# Shaping a minibinder against a bacterial DUF2200 family protein

A lone cysteine sat in a loop of our target, a bacterial DUF2200 family protein, at a site otherwise built mostly from helices.

Here was the target: MDRNGRIYDTAFADVYPLYVAKAERKGHTRAEVDTVITWLTGYDDARLADHLAARTSFRDFFAAAELNPRASLVTGVICGVRIEELDDELMQQIRRLDKLVDEVARGRAMSKVLREG

And here was the starting minibinder, 64 residues long: PTIDTLFAEVHKENYPLSLFFIFDIVDKYAKGEDPELTDREFRTIMRKIRKLGEAKAAAEAAAQ

Structure prediction before any mutation:
């Protein structure tokens, strides 16, 4: 129970640099990470920057989001958990973001990462 | 120390750890719901994070 609360109360800004570092270790870019974040959340770059500066929690970060209608197509396993089997909607969205960043780091074509066909 | 400090150290050392692995360790060794970790909890958690992070970094290097 409180495990999820710790994640939800963590500032997105604490995790964002780890996502960028993951992509960069594999030869991919911060811009690609920002693309999947903004695609998923409906934020533009300015709004993303505001959340980072404000140290917005994961809970509030996703509560304010206008999730992409294609977000539900982000399925499968990430870190041993199958996304579509999760009951908690907030955890699903966090796992979807984690999955998208993993796909960027693995070099999947951006059109496929964004579920564009 | 706080969870923020754990993430700052992971970033500083560039360990290839997902947030879920970090929180799995936190949940195992942090005894309460307090966002502040005791000094002892923090040292234990950081030791485990470093061990896992170094193992994963070595595994990634071997795979390249």
């Amino acid at each position: 129970m409180d495990r999820n609360g710790r994640i939800y109360d963590t500032a997105f800004a604490d995790v964002y640099p780890l996502y960028v570092a993951k992509a960069e270790r594999k030869g991919h870019t911060r811009a690609e990470v920002d693309t999947v974040i903004t695609w998923l959340t409906g934020y533009d770059d300015a709004r993303l920057a505001d959340h980072l500066a404000a140290r917005t929690s994961f809970r509030d970060f996703f509560a304010a989001a206008e999730l992409n209608p294609r977000a539900s197509l982000v399925t499968g396993v990430i870190c041993g958990v199958r996304i579509e089997e999760l009951d908690d909607e907030l955890m699903q969205q966090i796992r979807r973001l984690d999955k998208l960043v993993d796909e960027v780091a693995r070099g999947r074509a951006m059109s496929k990462v964004l579920r564009e066909g | 120390p706080t969870i923020d400090t754990l993430f700052a150290e992971v970033h500083k050392e560039n360990y290839p750890l997902s947030l879920f692995f970090i929180f799995d360790i936190v949940d195992k060794y942090a005894k309460g719901e307090d966002p502040e970790l005791t000094d002892r909890e923090f040292r234990t958690i950081m030791r485990k994070i470093r061990k896992l992070g170094e193992a994963k970094a070595a595994a990634e290097a071997a795979a390249q």

Every verdict on binding came from evaluating predicted structures, so neither structures nor outcomes were measured.

At the outset, the binder's first helix lay along target Asp14, Val15, Pro17 and Leu18. Its second helix reached that cysteine, Cys79, along with target Arg3, Arg6 and Ile7. Each mutant carried substitutions in the binder and was compared with the baseline, the best design up to that point.

## 1. Phe7Leu and Tyr15Ile

Together, Phe7Leu and Tyr15Ile were expected to make a stronger binder, and both entered the baseline. In the first helix, Phe7 had covered target Asp14, Val15 and Leu18, whereas leucine reached only Asp14. Loop position 15 grazed target Arg25 either way. The contacts did not explain the gain, and neither substitution could claim it alone.

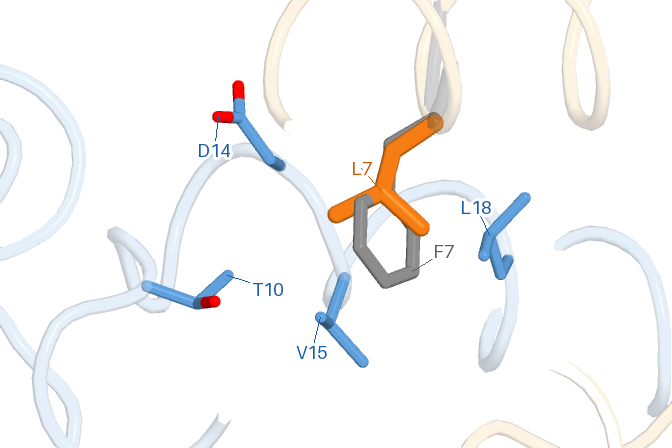
Phe7Leu, with the old side chain in gray, the new in orange, and target Thr10, Asp14, Val15 and Leu18 in blue. The close-ups each come from a single predicted structure, whose polar contacts are dashed; the text follows the consensus of the predictions, so the two can differ.

## 2. His11Lys and Ile15Tyr

The mutant combining His11Lys with Ile15Tyr was expected to be a far weaker binder and was set aside. Lysine kept histidine's first-helix packing against target Pro17 and Leu18. The restored tyrosine made no lasting contact, while binder Ser18 gained a hydrogen bond to target Asp98. None of this accounted for so large a loss.

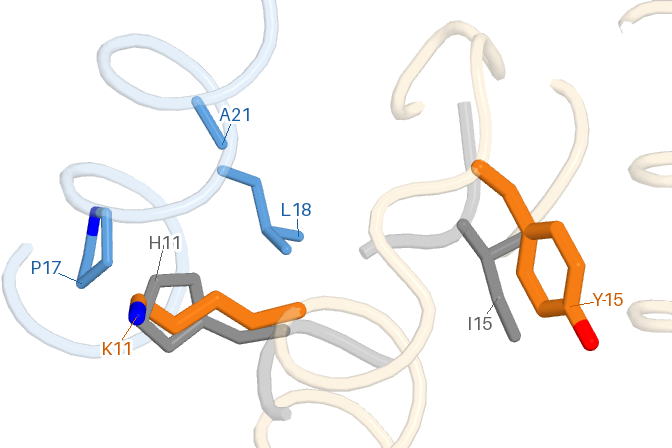
His11Lys and Ile15Tyr, with target Pro17, Leu18 and Ala21.

## 3. Asp27Asn

Asp27Asn gave a predicted stronger binder and was carried forward. On the second helix, aspartate had rested against target Arg3 and formed a salt bridge with Arg6. Asparagine hydrogen-bonded to both Arg6 and the Arg3 backbone, and binder Leu19 picked up target Phe58. An amide can donate as well as accept hydrogen bonds, which may have outweighed the lost charge.

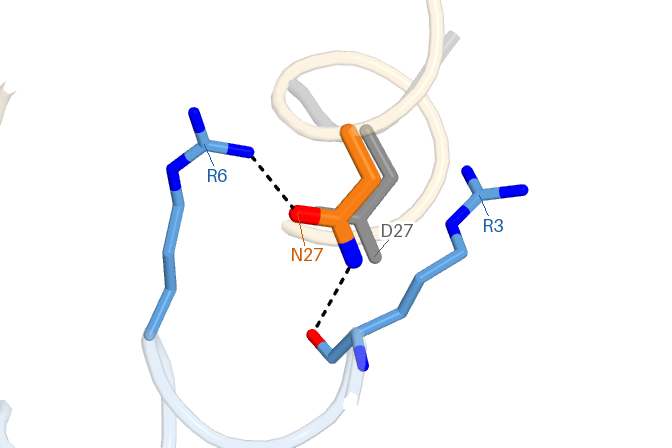
Asp27Asn beside target Arg3 and Arg6.

## 4. His11Tyr

With His11Tyr, the expectation was a weaker binder, so histidine stayed. Both rings lay against target Pro17 and Leu18, and binder Val10 even gained contact with Leu18. Perhaps the smaller ring fitted better, although the contacts offered no clear reason.

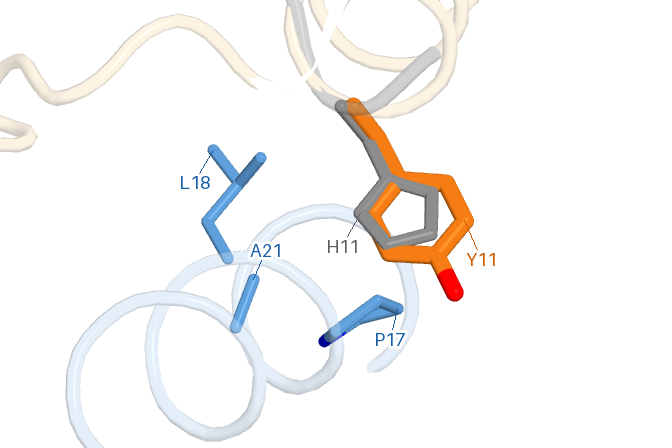
His11Tyr near target Pro17, Leu18 and Ala21.

## 5. Asn14Gly and Glu33Phe

Two loop substitutions, Asn14Gly and Glu33Phe, yielded a predicted weaker binder and were dropped. Glycine gave up asparagine's hydrogen bond and packing with target Arg25. Phenylalanine lost glutamate's hold on target Met1, including a hydrogen bond to its backbone. Either loss could have mattered.

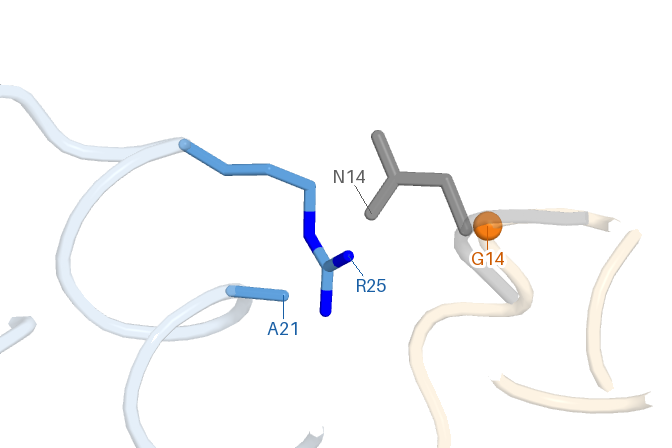
Asn14Gly with target Ala21 and Arg25.

## 6. Ile3Tyr and Ile15Glu

A far weaker binder was expected from Ile3Tyr plus Ile15Glu, and the baseline held. The isoleucines had only brushed target Thr10 and Arg25, respectively, yet the mutant could not be placed reliably on the target. They may have supported the binder's own shape, but their effects could not be separated.

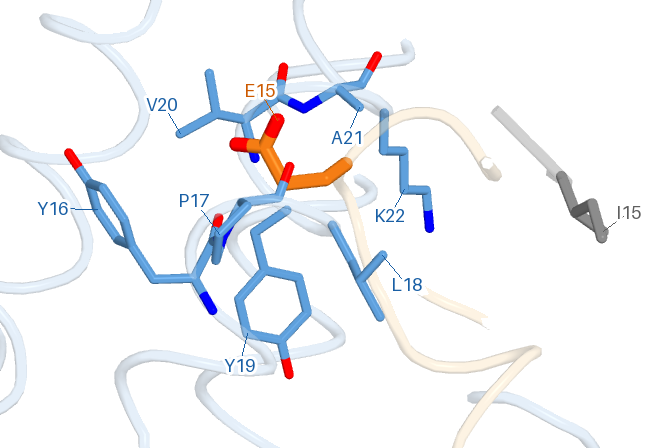
Ile15Glu, overlaid on the earlier pose, with target residues Tyr16 through Lys22.

## 7. Asp4Arg

Asp4Arg was expected to produce a stronger binder and joined the baseline. This first-helix aspartate had formed a salt bridge with target Arg55 while sitting close to the negative target Asp14. Arginine packed against both, now with its like charge at Arg55. Elsewhere, binder Val10 gained target Leu18, and binder Leu19 lost target Phe58. Suiting Asp14 apparently mattered more than pairing with Arg55.

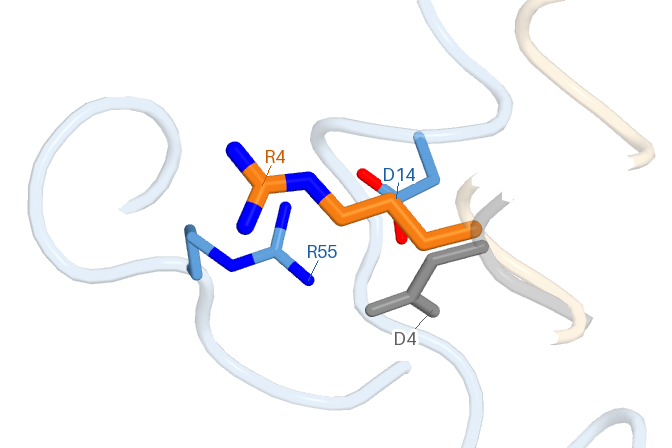
Asp4Arg alongside target Asp14 and Arg55.

## 8. Asp34Gly

For Asp34Gly, the prediction was a stronger binder, and glycine was kept. Aspartate had scarcely reached target Arg6 from the loop after the second helix, whereas glycine hydrogen-bonded to it through the binder's backbone. Glycine permits unusual backbone angles, which plausibly let the loop settle against the arginine.

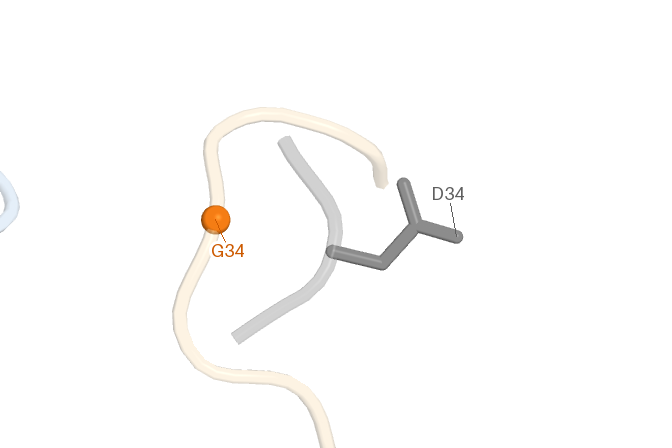
Asp34Gly, with no target residue close enough to be drawn.

## 9. Phe23Val and Gly32Glu

Pairing Phe23Val with Gly32Glu led to an expected weaker binder, and neither was retained. On the second helix, Phe23 had spanned target Arg6, Ile7 and Thr10, but valine reached only Ile7. Loop position 32 kept its backbone hydrogen bond to Arg6. Binder Asn27 lost its bond to target Arg3, although binder Ile3, Ser18 and Leu19 gained contacts. The missing ring was a plausible but unproven cause.

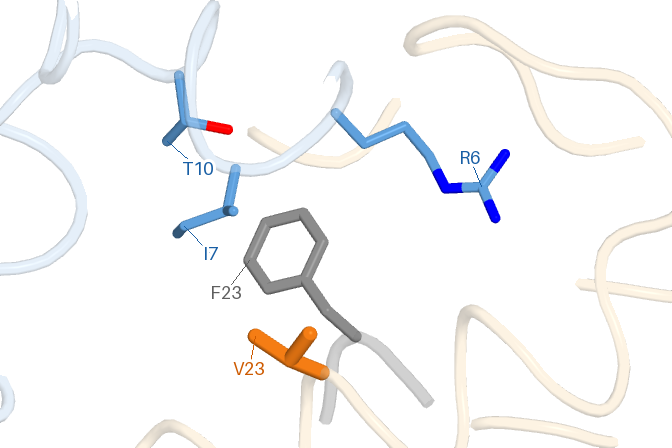
Phe23Val with target Arg6, Ile7 and Thr10.

## 10. Asn14Gly and Phe21Glu

Asn14Gly returned with Phe21Glu, and predicted binding was about the same, leaving the baseline in place. The hydrogen bond to target Arg25 disappeared, as did second-helix Phe21's contact with target Cys79, while binder Leu19 regained target Phe58. This hinted that Glu33Phe had been the costlier half of mutant 5, though the baselines differed and neither pair isolated it.

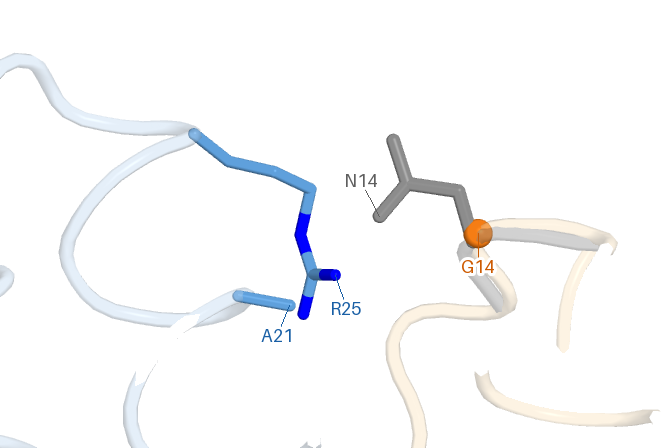
Asn14Gly near target Ala21 and Arg25.

## 11. Ile3Asp

On its own, Ile3Asp was expected to make a far weaker binder and was discarded. Isoleucine had only skimmed target Arg6 and Thr10, and the mutant had no dependable placement. Such light contacts could not explain the loss, but a charge here may have disturbed the hydrophobic packing of the first helix.

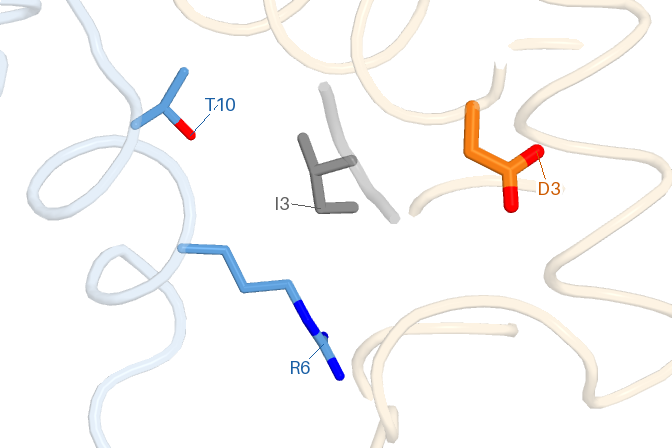
Ile3Asp, superimposed on the earlier pose, with target Arg6 and Thr10.

## 12. Phe23Trp

Enlarging the ring through Phe23Trp gave a predicted weaker binder, so phenylalanine remained. Tryptophan held target Ile7 and Thr10, but both it and binder Val26 lost Arg6. Binder Ile3 and Leu19 gained packing on target Arg6 and Tyr19, respectively. Taken with the valine mutant, this suggested a surface sized for phenylalanine.

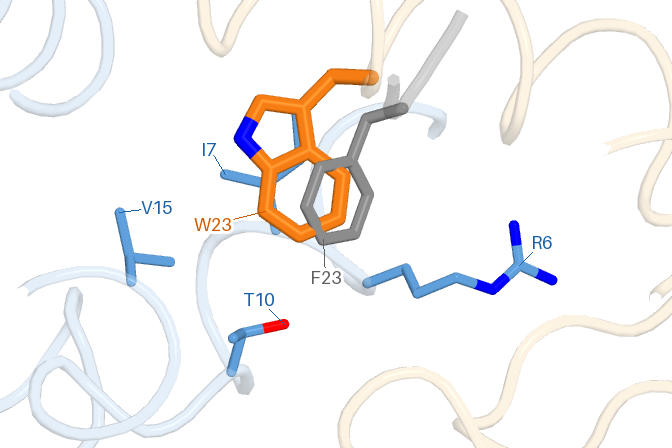
Phe23Trp among target Arg6, Ile7, Thr10 and Val15.

## 13. Arg4Lys

The Arg4Lys mutant was expected to be a comparable binder, and arginine stayed. Both side chains lay against target Asp14 and Arg55. Lysine lacked the salt bridge to Asp14 that arginine made in this baseline, so a long, positive side chain seemed sufficient without that particular pairing.

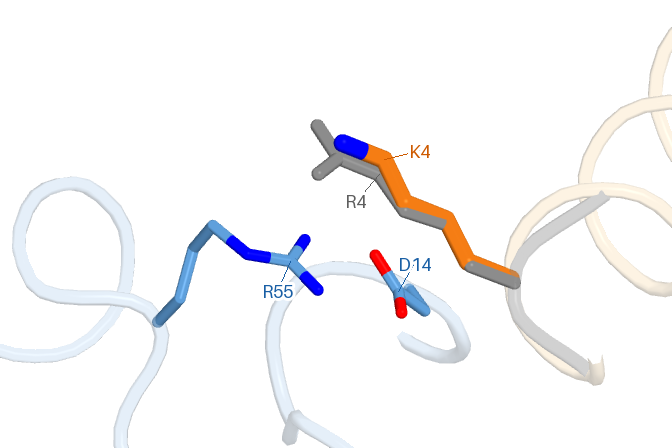
Arg4Lys beside target Asp14 and Arg55.

## 14. Phe20Val

Phe20Val was passed over as an expected weaker binder. From the second helix, phenylalanine had nestled among target Ile7, Cys79, Met91, Ile94, Arg95 and Asp98, of which valine reached only Cys79 and Arg95. Binder Leu19 gained target Ile7 and Phe58, but this partly hydrophobic pocket was probably left underfilled.

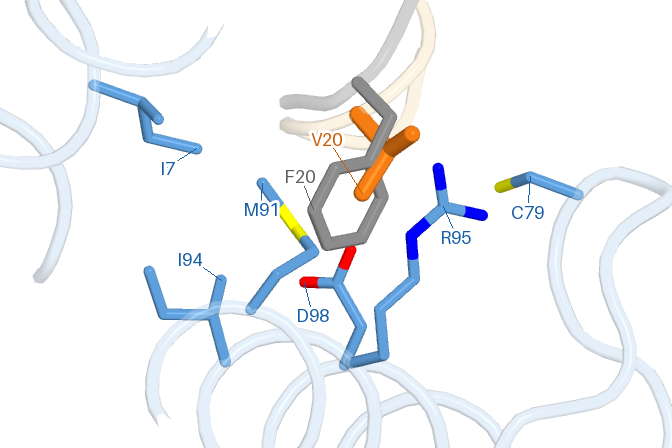
Phe20Val with target Ile7, Cys79, Met91, Ile94, Arg95 and Asp98.

## 15. Gly32Asn

Predicted binding hardly moved with Gly32Asn, and the baseline stood. The loop's hydrogen bond to target Arg6 survived, and binder Asp24 added a salt bridge to target Arg3. Because position 32 bonded through its backbone, its side chain presumably mattered little.

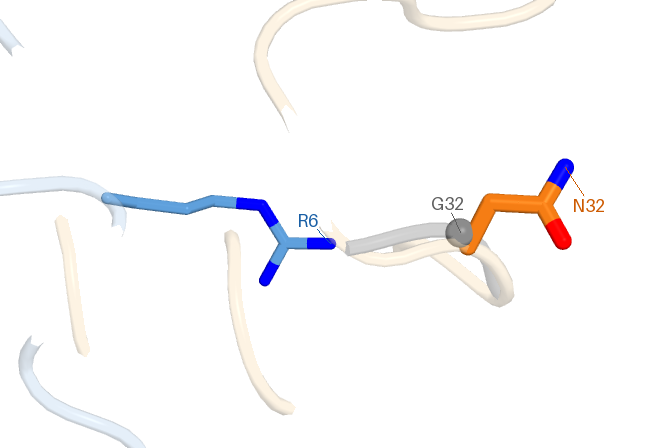
Gly32Asn next to target Arg6.

## 16. Phe21Arg

Phe21Arg was expected to be a far weaker binder and went no further. Phenylalanine had leaned on target Cys79, but with arginine no trustworthy arrangement of the complex emerged. Since glutamate had been tolerated here in mutant 10, losing the ring seemed an insufficient explanation. Repulsion from target Arg95 was one possibility.

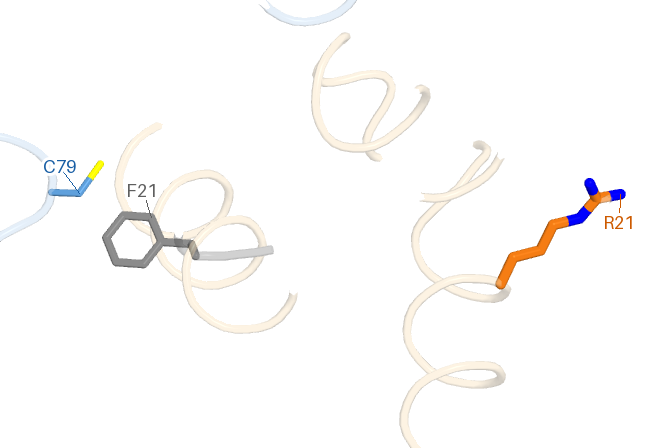
Phe21Arg, laid over the earlier pose, with target Cys79.

## 17. Leu19Ile

Leu19Ile left expected binding essentially unchanged and was not adopted. Both isomers touched target Val15 from the second helix, suggesting that this hydrophobic contact tolerated either branching pattern.

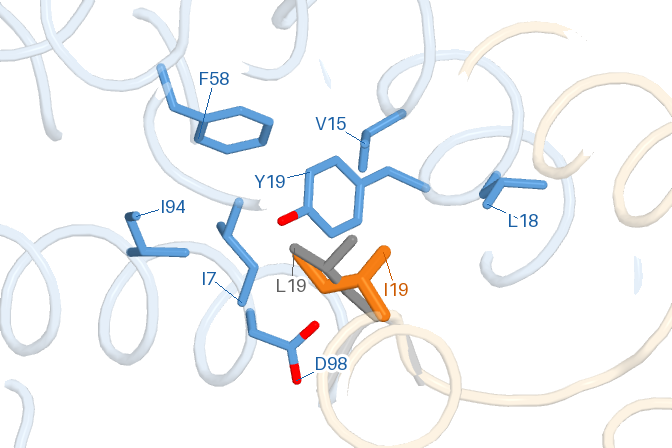
Leu19Ile with target residues including Ile7, Val15, Leu18 and Phe58.

## What the target asked of a binder

The best design was mutant 8, carrying Asp4Arg, Phe7Leu, Tyr15Ile, Asp27Asn and Asp34Gly. Its interface was confidently modelled, and it was expected to be a far stronger binder than the start.

Its sequence was: PTIRTLLAEVHKENIPLSLFFIFDIVNKYAKGEGPELTDREFRTIMRKIRKLGEAKAAAEAAAQ

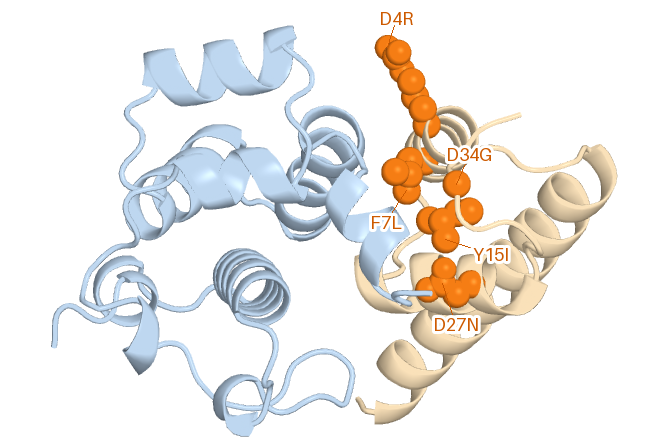
The final complex, with the target in pale blue, the binder in pale orange, and side chains differing from the start as orange spheres.

On the binder's second helix, the predictions favored phenylalanine at position 20, in the pocket by target Cys79, and at 23, across target Arg6, Ile7 and Thr10. Around Arg6, they preferred neutral hydrogen bonding from binder Asn27 and from the loop backbone at 32 and 34, with glycine at 34.

On the first helix, they favored arginine or lysine at 4, facing target Asp14, and histidine at 11, against target Pro17 and Leu18. Binder Leu7 and Ile15 were favored as a pair, while position 19 accepted leucine or isoleucine.

The predictions argued against shrinking binder Phe20, resizing Phe23 or putting tyrosine at 11, and more tentatively against replacing Glu33. Among single substitutions, the sharpest warnings were aspartate at 3 and arginine at 21, both at positions that had made only modest contact with the target.